Scientist: The binder covers a mostly helical surface of a TetR-family transcriptional regulator from Desulfatibacillum, where hydrophobic patches lie among charged side chains.

The target sequence is MSNQGLSSPEINRKRILEAARSLILNEGMEALSMRKLAQESGLALRTIYNLFGAKEHVVLAIFEQGTEGIEKALDDVERAMCEGEWQPSYYIILLRAMEKVFFDNQKLLKPAIQASASLHRMGSGAAHEMHQRRTQKFLNTLNTAVDKELLWGDVDLETAAILMYRNYFSVAALWAEGELSDRDLVVQGRYNILTIIHTFVRDPVRQKKALDLLRELKEQ

The starting binder, a 65-residue minibinder, is MKKPSIETLVELAQAFAHALQSFNEDAFTDPTFKDAEDYLREDYPDASEDEVKEVMKRLRERLGA

Predicted starting complex, target first:
């Protein structure tokens, strides 16, 4: 019964998510059902319903797993701000890594992004909590940058953080639906961050750097 | 534009490696460290070979590889 370091629901959750990822990768999103998850995980159907409620929440959890690194990475960017060497390009680090994650894992992440977007529109508490937590990570970096006098602080930083995260997620959702190309994801995602940061940067040299990064995207 | 310090480059490489963690159930892997190294070389082409090696050495020590 007891696991070395994990509770029984945590073990079951991990088994369900491993089964779901395998099903999507090997058989496609259409193969995913709560019954098929029970078969592949070796768990009772009721257990899966108790932990997730619907297959869309299983897929939301896959999205969360596939992109969980962004939260630690934002902490690292914030730490770099504390050292006084921050540049607008430091947010682009995160986007480059996320672009690679998305492109390398399209079979899992495209349906996962679509499920996250759908659940968010439907008012899912789990989807709201995940998006809010990640928005807060962006806000923490903006607050630190203001404390370090890198950004103007007499503006609504919460709205800025909301837009940095929400706009990027919207671009990713359109990409996942096939409406935007891989290049569109890169260009629009980076424009979102750079135009917001360019507006708030106090230092003219760093502000010009943000503009130069936007110019470079045009050339690509 | 001034090149970042070695310590800042380590923080940036760490940020990149952390963001790449996708479905990562275990420790960081050699492909992840290679991707972080490629990032450093692409974005900071003025960093010397010795500087990149030092950054990667410190990154591996931090992340337990």
């Amino acid at each position: 019964m007891s696991n070395q370091g994990l509770s029984s629901p945590e073990i079951n959750r991990k088994r369900i998510l491993e089964a779901a990822r395998s099903l999507i990768l090997n058989e496609g999103m259409e193969a995913l059902s709560m019954r098929k998850l029970a078969q592949e995980s070796g768990l009772a159907l009721r257990t899966i319903y108790n932990l997730f409620g619907a297959k869309e929440h299983v897929v939301l959890a896959i999205f969360e797993q596939g992109t969980e690194g962004i939260e630690k990475a934002l902490d690292d960017v914030e730490r770099a701000m504390c050292e006084g060497e921050w540049q607008p390009s430091y947010y682009i680090i995160l986007l480059r890594a996320m672009e690679k994650v998305f492109f390398d894992n399209q079979k899992l992440l495209k349906p996962a992004i679509q499920a996250s977007a759908s659940l968010h529109r439907m008012g899912s508490g789990a989807a709201h909590e995940m998006h809010q937590r990640r928005t807060q990570k962006f806000l923490n970096t903006l607050n630190t940058a203001v404390d370090k006098e890198l950004l103007w602080g007499d503006v609504d930083l919460e709205t800025a953080a909301i837009l940095m995260y929400r706009n990027y997620f919207s671009v990713a959702a359109l990409w996942a639906e096939g409406e935007l190309s891989d290049r569109d994801l890169v260009v629009q995602g980076r424009y979102n961050i750079l135009t917001i940061i360019h507006t708030f940067v106090r230092d003219p040299v760093r502000q010009k750097k943000a503009l130069d990064l936007l110019r470079e995207l045009k050339e690509q | 534009m001034k090149k970042p310090s070695i310590e800042t480059l380590v923080e940036l490489a760490q940020a990149f490696a952390h963001a790449l963690q996708s479905f990562n159930e275990d420790a960081f892997t050699d492909p992840t460290f290679k991707d972080a190294e490629d990032y450093l070389r692409e974005d900071y082409p003025d960093a010397s070979e010795d500087e990149v090696k030092e950054v990667m050495k410190r990154l591996r020590e931090r992340l337990g590889a």

Colleague: Every structure and outcome here is computed, and none is measured. The binder's first helix lies across the target, while its second helix reaches the target's R96 and K100.

Scientist: I'm thinking about S5H, T8H, A15N and H18Q for the binder. Worth it?

Colleague: Probably not; predicted binding falls sharply. Binder A15 and H18 both hydrogen-bond to target D76, A15 through its backbone. Afterwards the binder sits differently: N15 meets target Y90 and I93, while H5, H8 and Q18 have no lasting contact. Losing the D76 bonds may contribute.

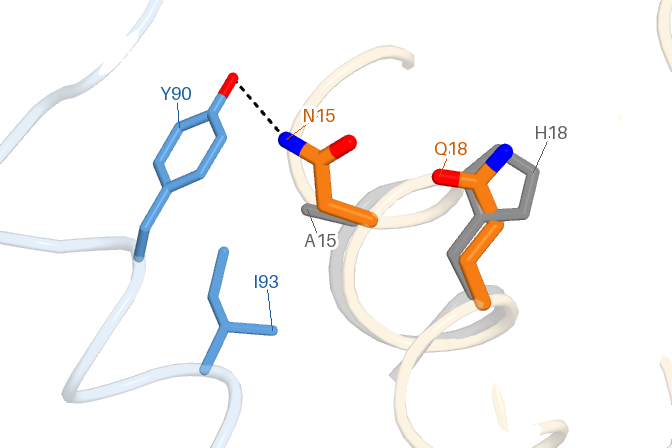
A15N and H18Q near target Y90 and I93, with the old binder overlaid on the new pose, old side chains gray, new ones orange and target residues blue. These views use one predicted model apiece and draw its polar contacts as dashes; only those that persist from model to model count as bonds in the text.

Scientist: Is the L12K, L20E variant worse than the best design so far?

Colleague: Yes, it is predicted to be far worse, with no reliable placement on the target. Binder L12 rests on target Y90 and I93, and L20 on A97 and K100. Charges probably suit these greasy contacts poorly.

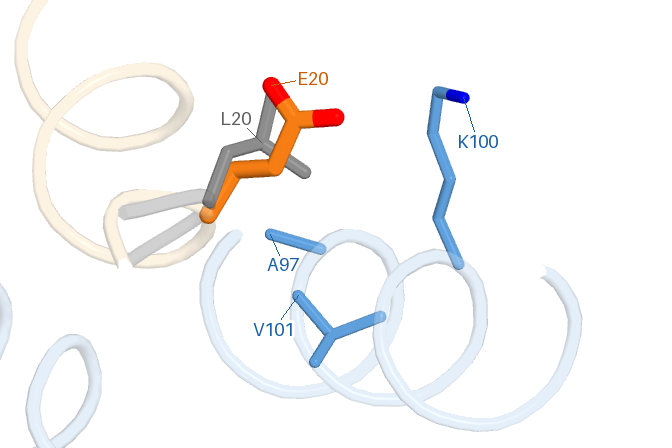
L20E with target A97, K100 and V101.

Scientist: Evaluate the effect of M1L on affinity.

Colleague: Predicted affinity increases, so we keep it. At the binder's tip, methionine only grazes target K209, whereas leucine settles against Q87, V205, R206 and K209. Its branched shape seems to fit that patch better.

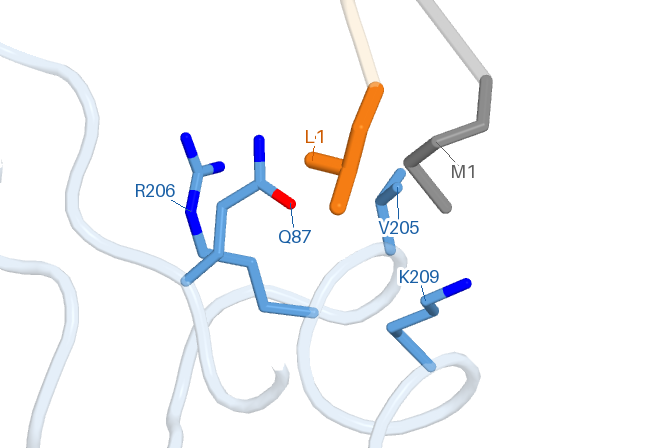
M1L with target Q87, V205, R206 and K209.

Scientist: True or false: F23Q with Y44H strengthens binding.

Colleague: False; predicted binding is essentially unchanged, so neither stays. Binder loop residue F23 gives up a broad patch, including target I62, L108 and L109, and Q23 touches just Q65 and E68. H44 loses the tyrosine's faint contacts. The contacts don't explain why this costs so little.

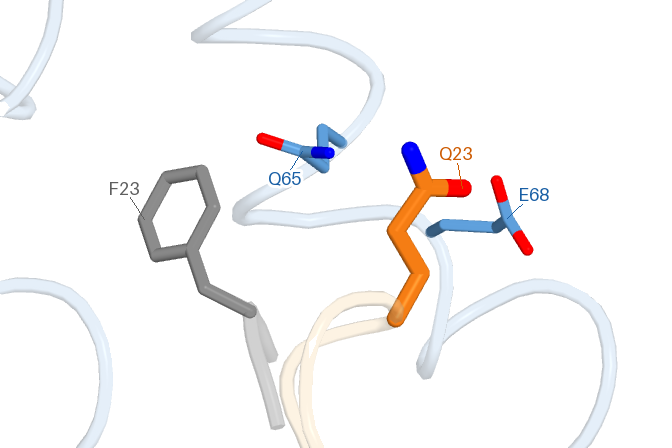
F23Q near target Q65 and E68, with the old binder overlaid on the new pose.

Scientist: Are T8W, E11Q, D35N and Y39Q worth making?

Colleague: Probably not; a large drop in binding is predicted. Binder W8 adds contacts with target E85 and Q87, and Q11 hydrogen-bonds to E83 and Y90. But binder positions 11 and 35 lose salt bridges to target R79 and K100, and position 39 leaves I93. These losses may outweigh the gains.

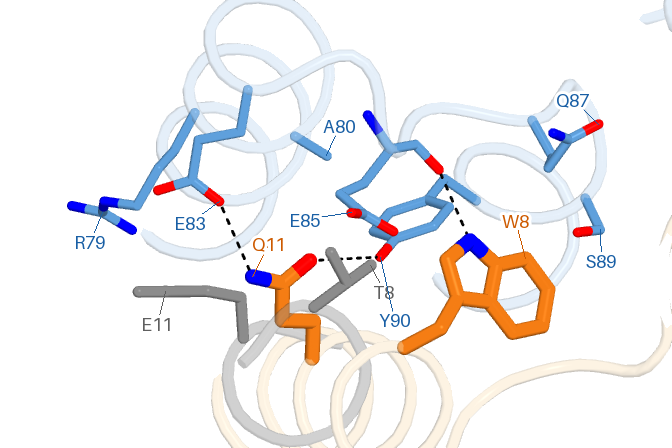
T8W and E11Q with target R79, E83, E85, Q87 and Y90.

Scientist: Does combining L1F, T8N, L12M and F23L make the design worse?

Colleague: Yes, much worse in the prediction. Binder F1 leaves the leucine's patch, N8 only brushes target Y90, M12 loses A80, and L23 retains only G66. Packing thins in several places, so no single replacement takes the blame.

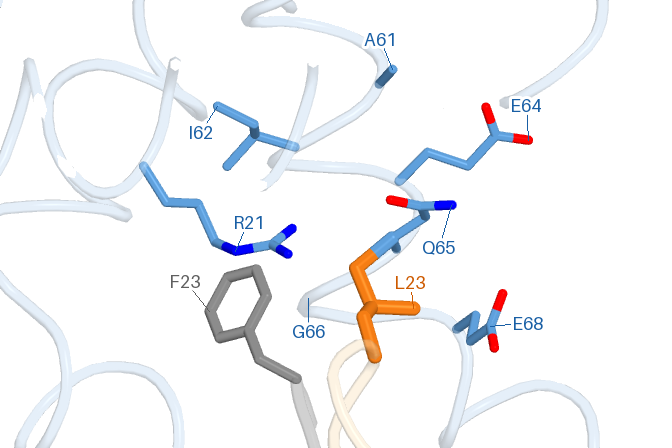
F23L with target R21, I62, Q65 and G66.

Scientist: Evaluate S5D together with E11K.

Colleague: There is no discernible effect on predicted affinity, and we keep neither. Binder position 5 has little contact to lose. Position 11 trades a salt bridge with target R79 for one with E83, so having both charges nearby may let it accept either sign.

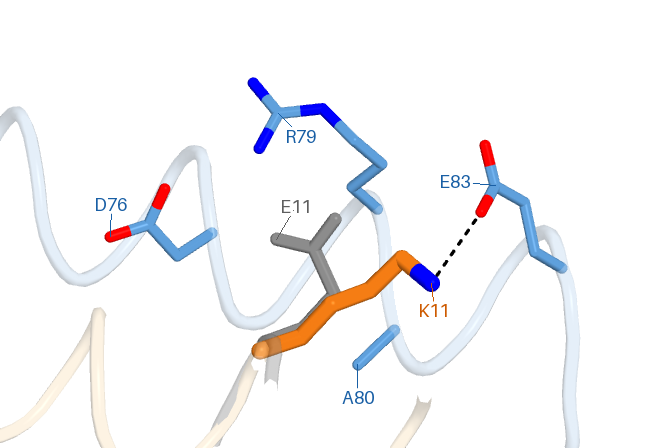
E11K with target D76, R79, A80 and E83.

Scientist: True or false: Q14S strengthens binding.

Colleague: False; predicted binding stays about level, and the best design so far stands. In the binder's first helix, serine hydrogen-bonds to target D76 as glutamine does, so a short polar side chain appears sufficient.

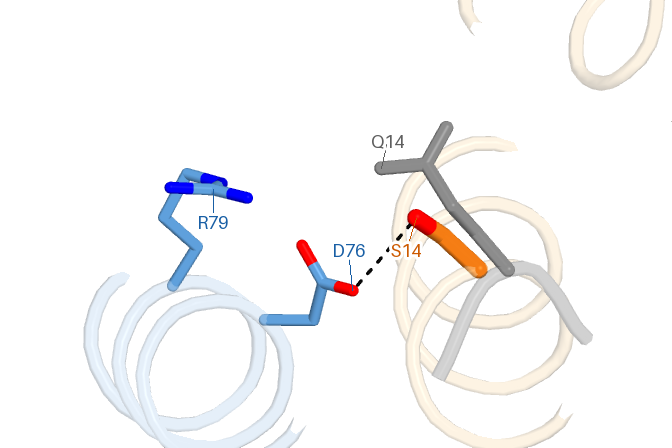
Q14S with target D76 and R79.

Scientist: What about S22G? Worth it?

Colleague: Not for binding; no change is expected, so it is set aside. This binder loop position only skims target Q65 and G66 with either residue, suggesting that the hydroxyl adds little.

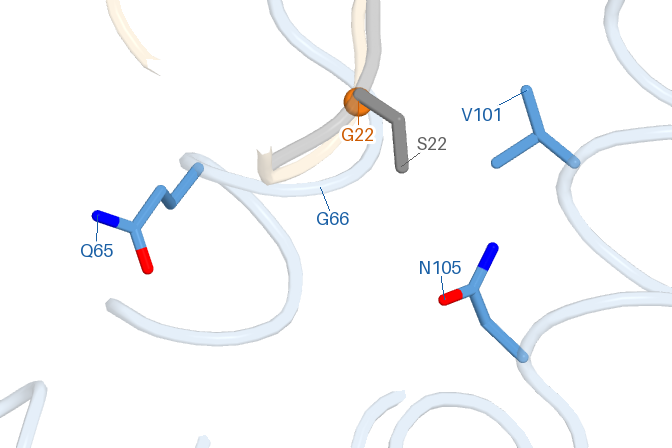
S22G with target Q65, G66, V101 and N105.

Scientist: Is the P4K, L12V, H18D, E25M variant worse?

Colleague: Yes, it is predicted to be far worse. Binder H18 hydrogen-bonds to target D76, whereas D18 puts a negative charge beside it, which probably repels. The shorter V12 loses target A80, and binder L1 loses much of its patch. K4 and M25 offer little contact.

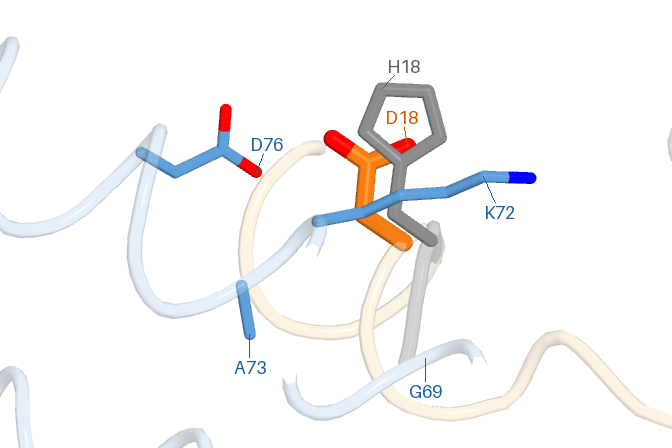
H18D with target G69, K72, A73 and D76.

Scientist: Evaluate L1Y with A19Y.

Colleague: Predicted affinity decreases greatly. Binder Y1, like F1, loses the terminal patch. In the first helix, A19 lightly touches target G69, I70, A73, A97 and V101. Tyrosine presses against them all, possibly crowding the site, as binder H18 loses target A73.

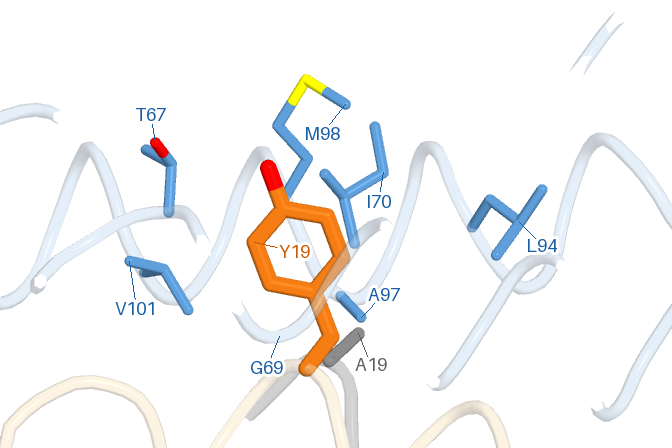
A19Y with target G69, I70, A97, M98 and V101.

Scientist: True or false: T8V, Q14S, F16Y and S22G together strengthen binding.

Colleague: True, predicted binding improves, and all are carried forward. Binder position 8 shifts from target Y90 to E83, and Y16 keeps the ring's contacts with I93, R96 and A97. S14 still bonds to target D76, and G22 remains peripheral. Binder E25 gains a salt bridge to target K14, while D35 loses its bridge to K100. Q14S and S22G are each neutral alone, which hints at T8V or F16Y without isolating either.

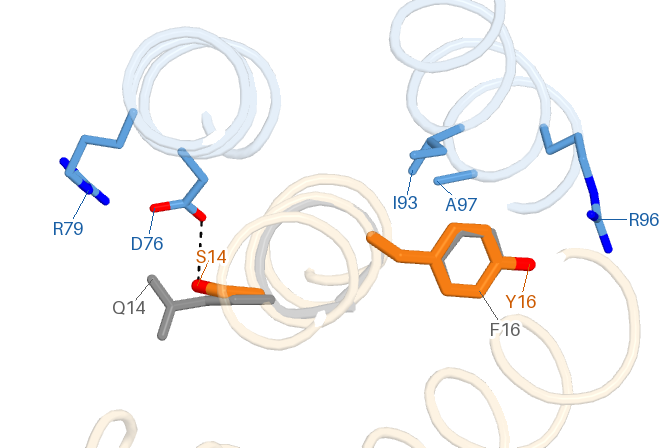
F16Y and Q14S with target D76, R79, I93, R96 and A97.

Scientist: I'm considering H18D, A19T, L20W and D43T. Worth it?

Colleague: Probably not; binding is predicted to fall steeply. Binder D18 again faces target D76, and S14 loses its hydrogen bond there. T19 presses on target A97 and M98, W20 shifts from A97 toward V101 and D104, and T43 gives up the salt bridge to R96. Repulsion and crowding could both contribute.

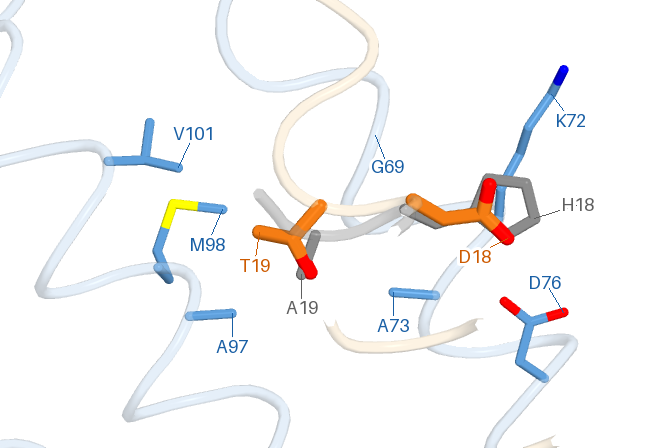
A19T and H18D with target K72, A73, D76, A97 and M98.

Scientist: Is E11D worse than the best design so far?

Colleague: No, it is predicted to be equivalent, and glutamate stays. The shorter acid still pairs with target R79 and touches A80, so length seems to matter little.

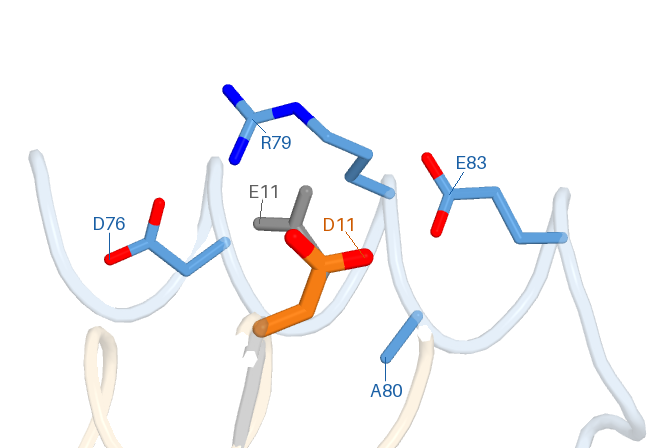
E11D with target D76, R79, A80 and E83.

Scientist: Evaluate V8F with E11R.

Colleague: Predicted affinity drops substantially. Binder F8 moves from target E83 onto A80, E85 and Y90, while binder L12 loses A80. R11 pairs with target E83 but lies near the positive R79. Since lysine is tolerated at position 11, charge alone is an unlikely explanation, and bulk may matter more.

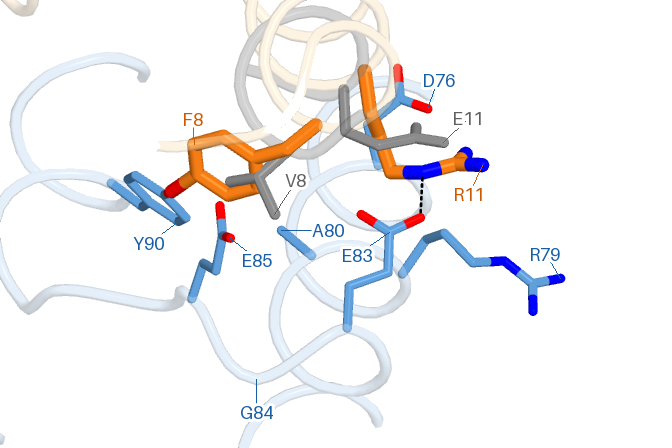
E11R and V8F with target R79, A80, E83, E85 and Y90.

Scientist: True or false: E11G with A19L strengthens binding.

Colleague: False; predicted binding gets weaker. Binder G11 cannot form the salt bridge to target R79, and glycine tends to loosen helices. L19 packs more closely around target I70 and A97, but binder Y16 loses R96 and A97, perhaps pushed away by the larger neighbor.

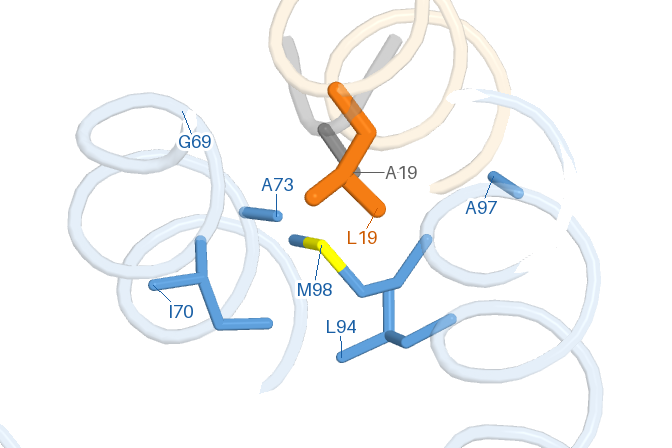
A19L with target G69, I70, A73, L94, A97 and M98.

Scientist: Are E7P and V55A worth trying?

Colleague: Probably, yes. A gain in binding is predicted, and both stay. Binder position 7 only grazes target E83 before and after, and position 55, in the third helix, has no lasting target contact. Elsewhere, binder V8 gains target Y90 and binder Y44 hydrogen-bonds to the backbone of target S89, though L20 loses A97. The benefit may be indirect, through how the helices sit.

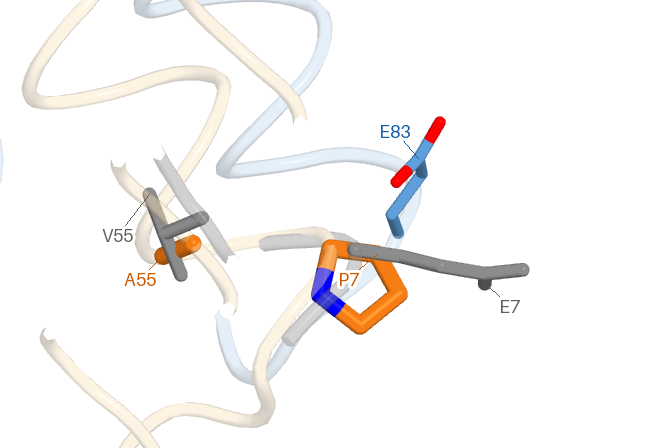
E7P and V55A, with target E83.

Scientist: Is the L12Y variant worse?

Colleague: Yes, it is predicted to be worse. Tyrosine keeps target Y90 and I93 but trades A80 for S89. Binder Y44 loses S89, and D43 loses its salt bridge to target R96. The ring may displace these neighbors, despite new contacts with target E85.

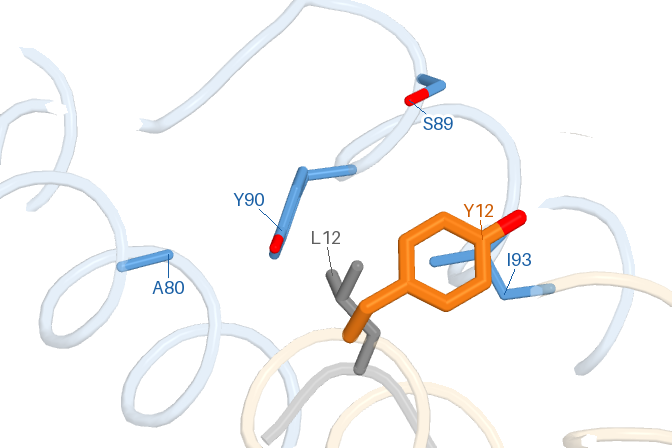
L12Y with target A80, S89, Y90 and I93.

Scientist: Which design is best overall?

Colleague: The one carrying M1L, E7P, T8V, Q14S, F16Y, S22G and V55A. It is predicted to bind far better than the start, with a confidently modelled interface.

Its sequence is LKKPSIPVLVELASAYAHALQGFNEDAFTDPTFKDAEDYLREDYPDASEDEVKEAMKRLRERLGA

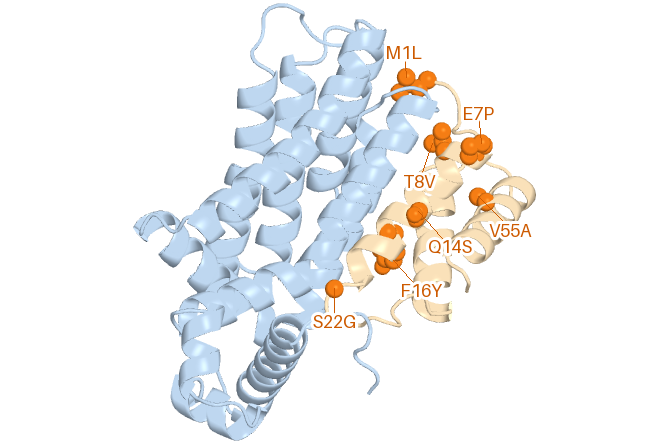
The final complex, with the target pale blue, the binder pale orange and side chains that differ from the start as orange spheres.

Scientist: What does this target want from a binder?

Colleague: The predictions favor leucine at binder position 1, against target V205 and its neighbors, and at 12, against A80, Y90 and I93. The favored design also has an aromatic ring at 16 over target I93 and A97, with small residues at 15 and 19 and leucine at 20. Binder S14, H18 and the backbone of A15 hydrogen-bond to target D76, the acids at 42 and 43 pair with R96, and binder Y44 bonds to S89. Position 11 accepts glutamate, aspartate or lysine, and F23 looks replaceable by glutamine despite its broad contact.

The predictions argue against tyrosine at binder position 12. Less certainly, since these replacements come in groups, they suggest avoiding aromatics at 1 and 8, an acid at 18, anything larger than alanine at 19, and charges at 12 and 20.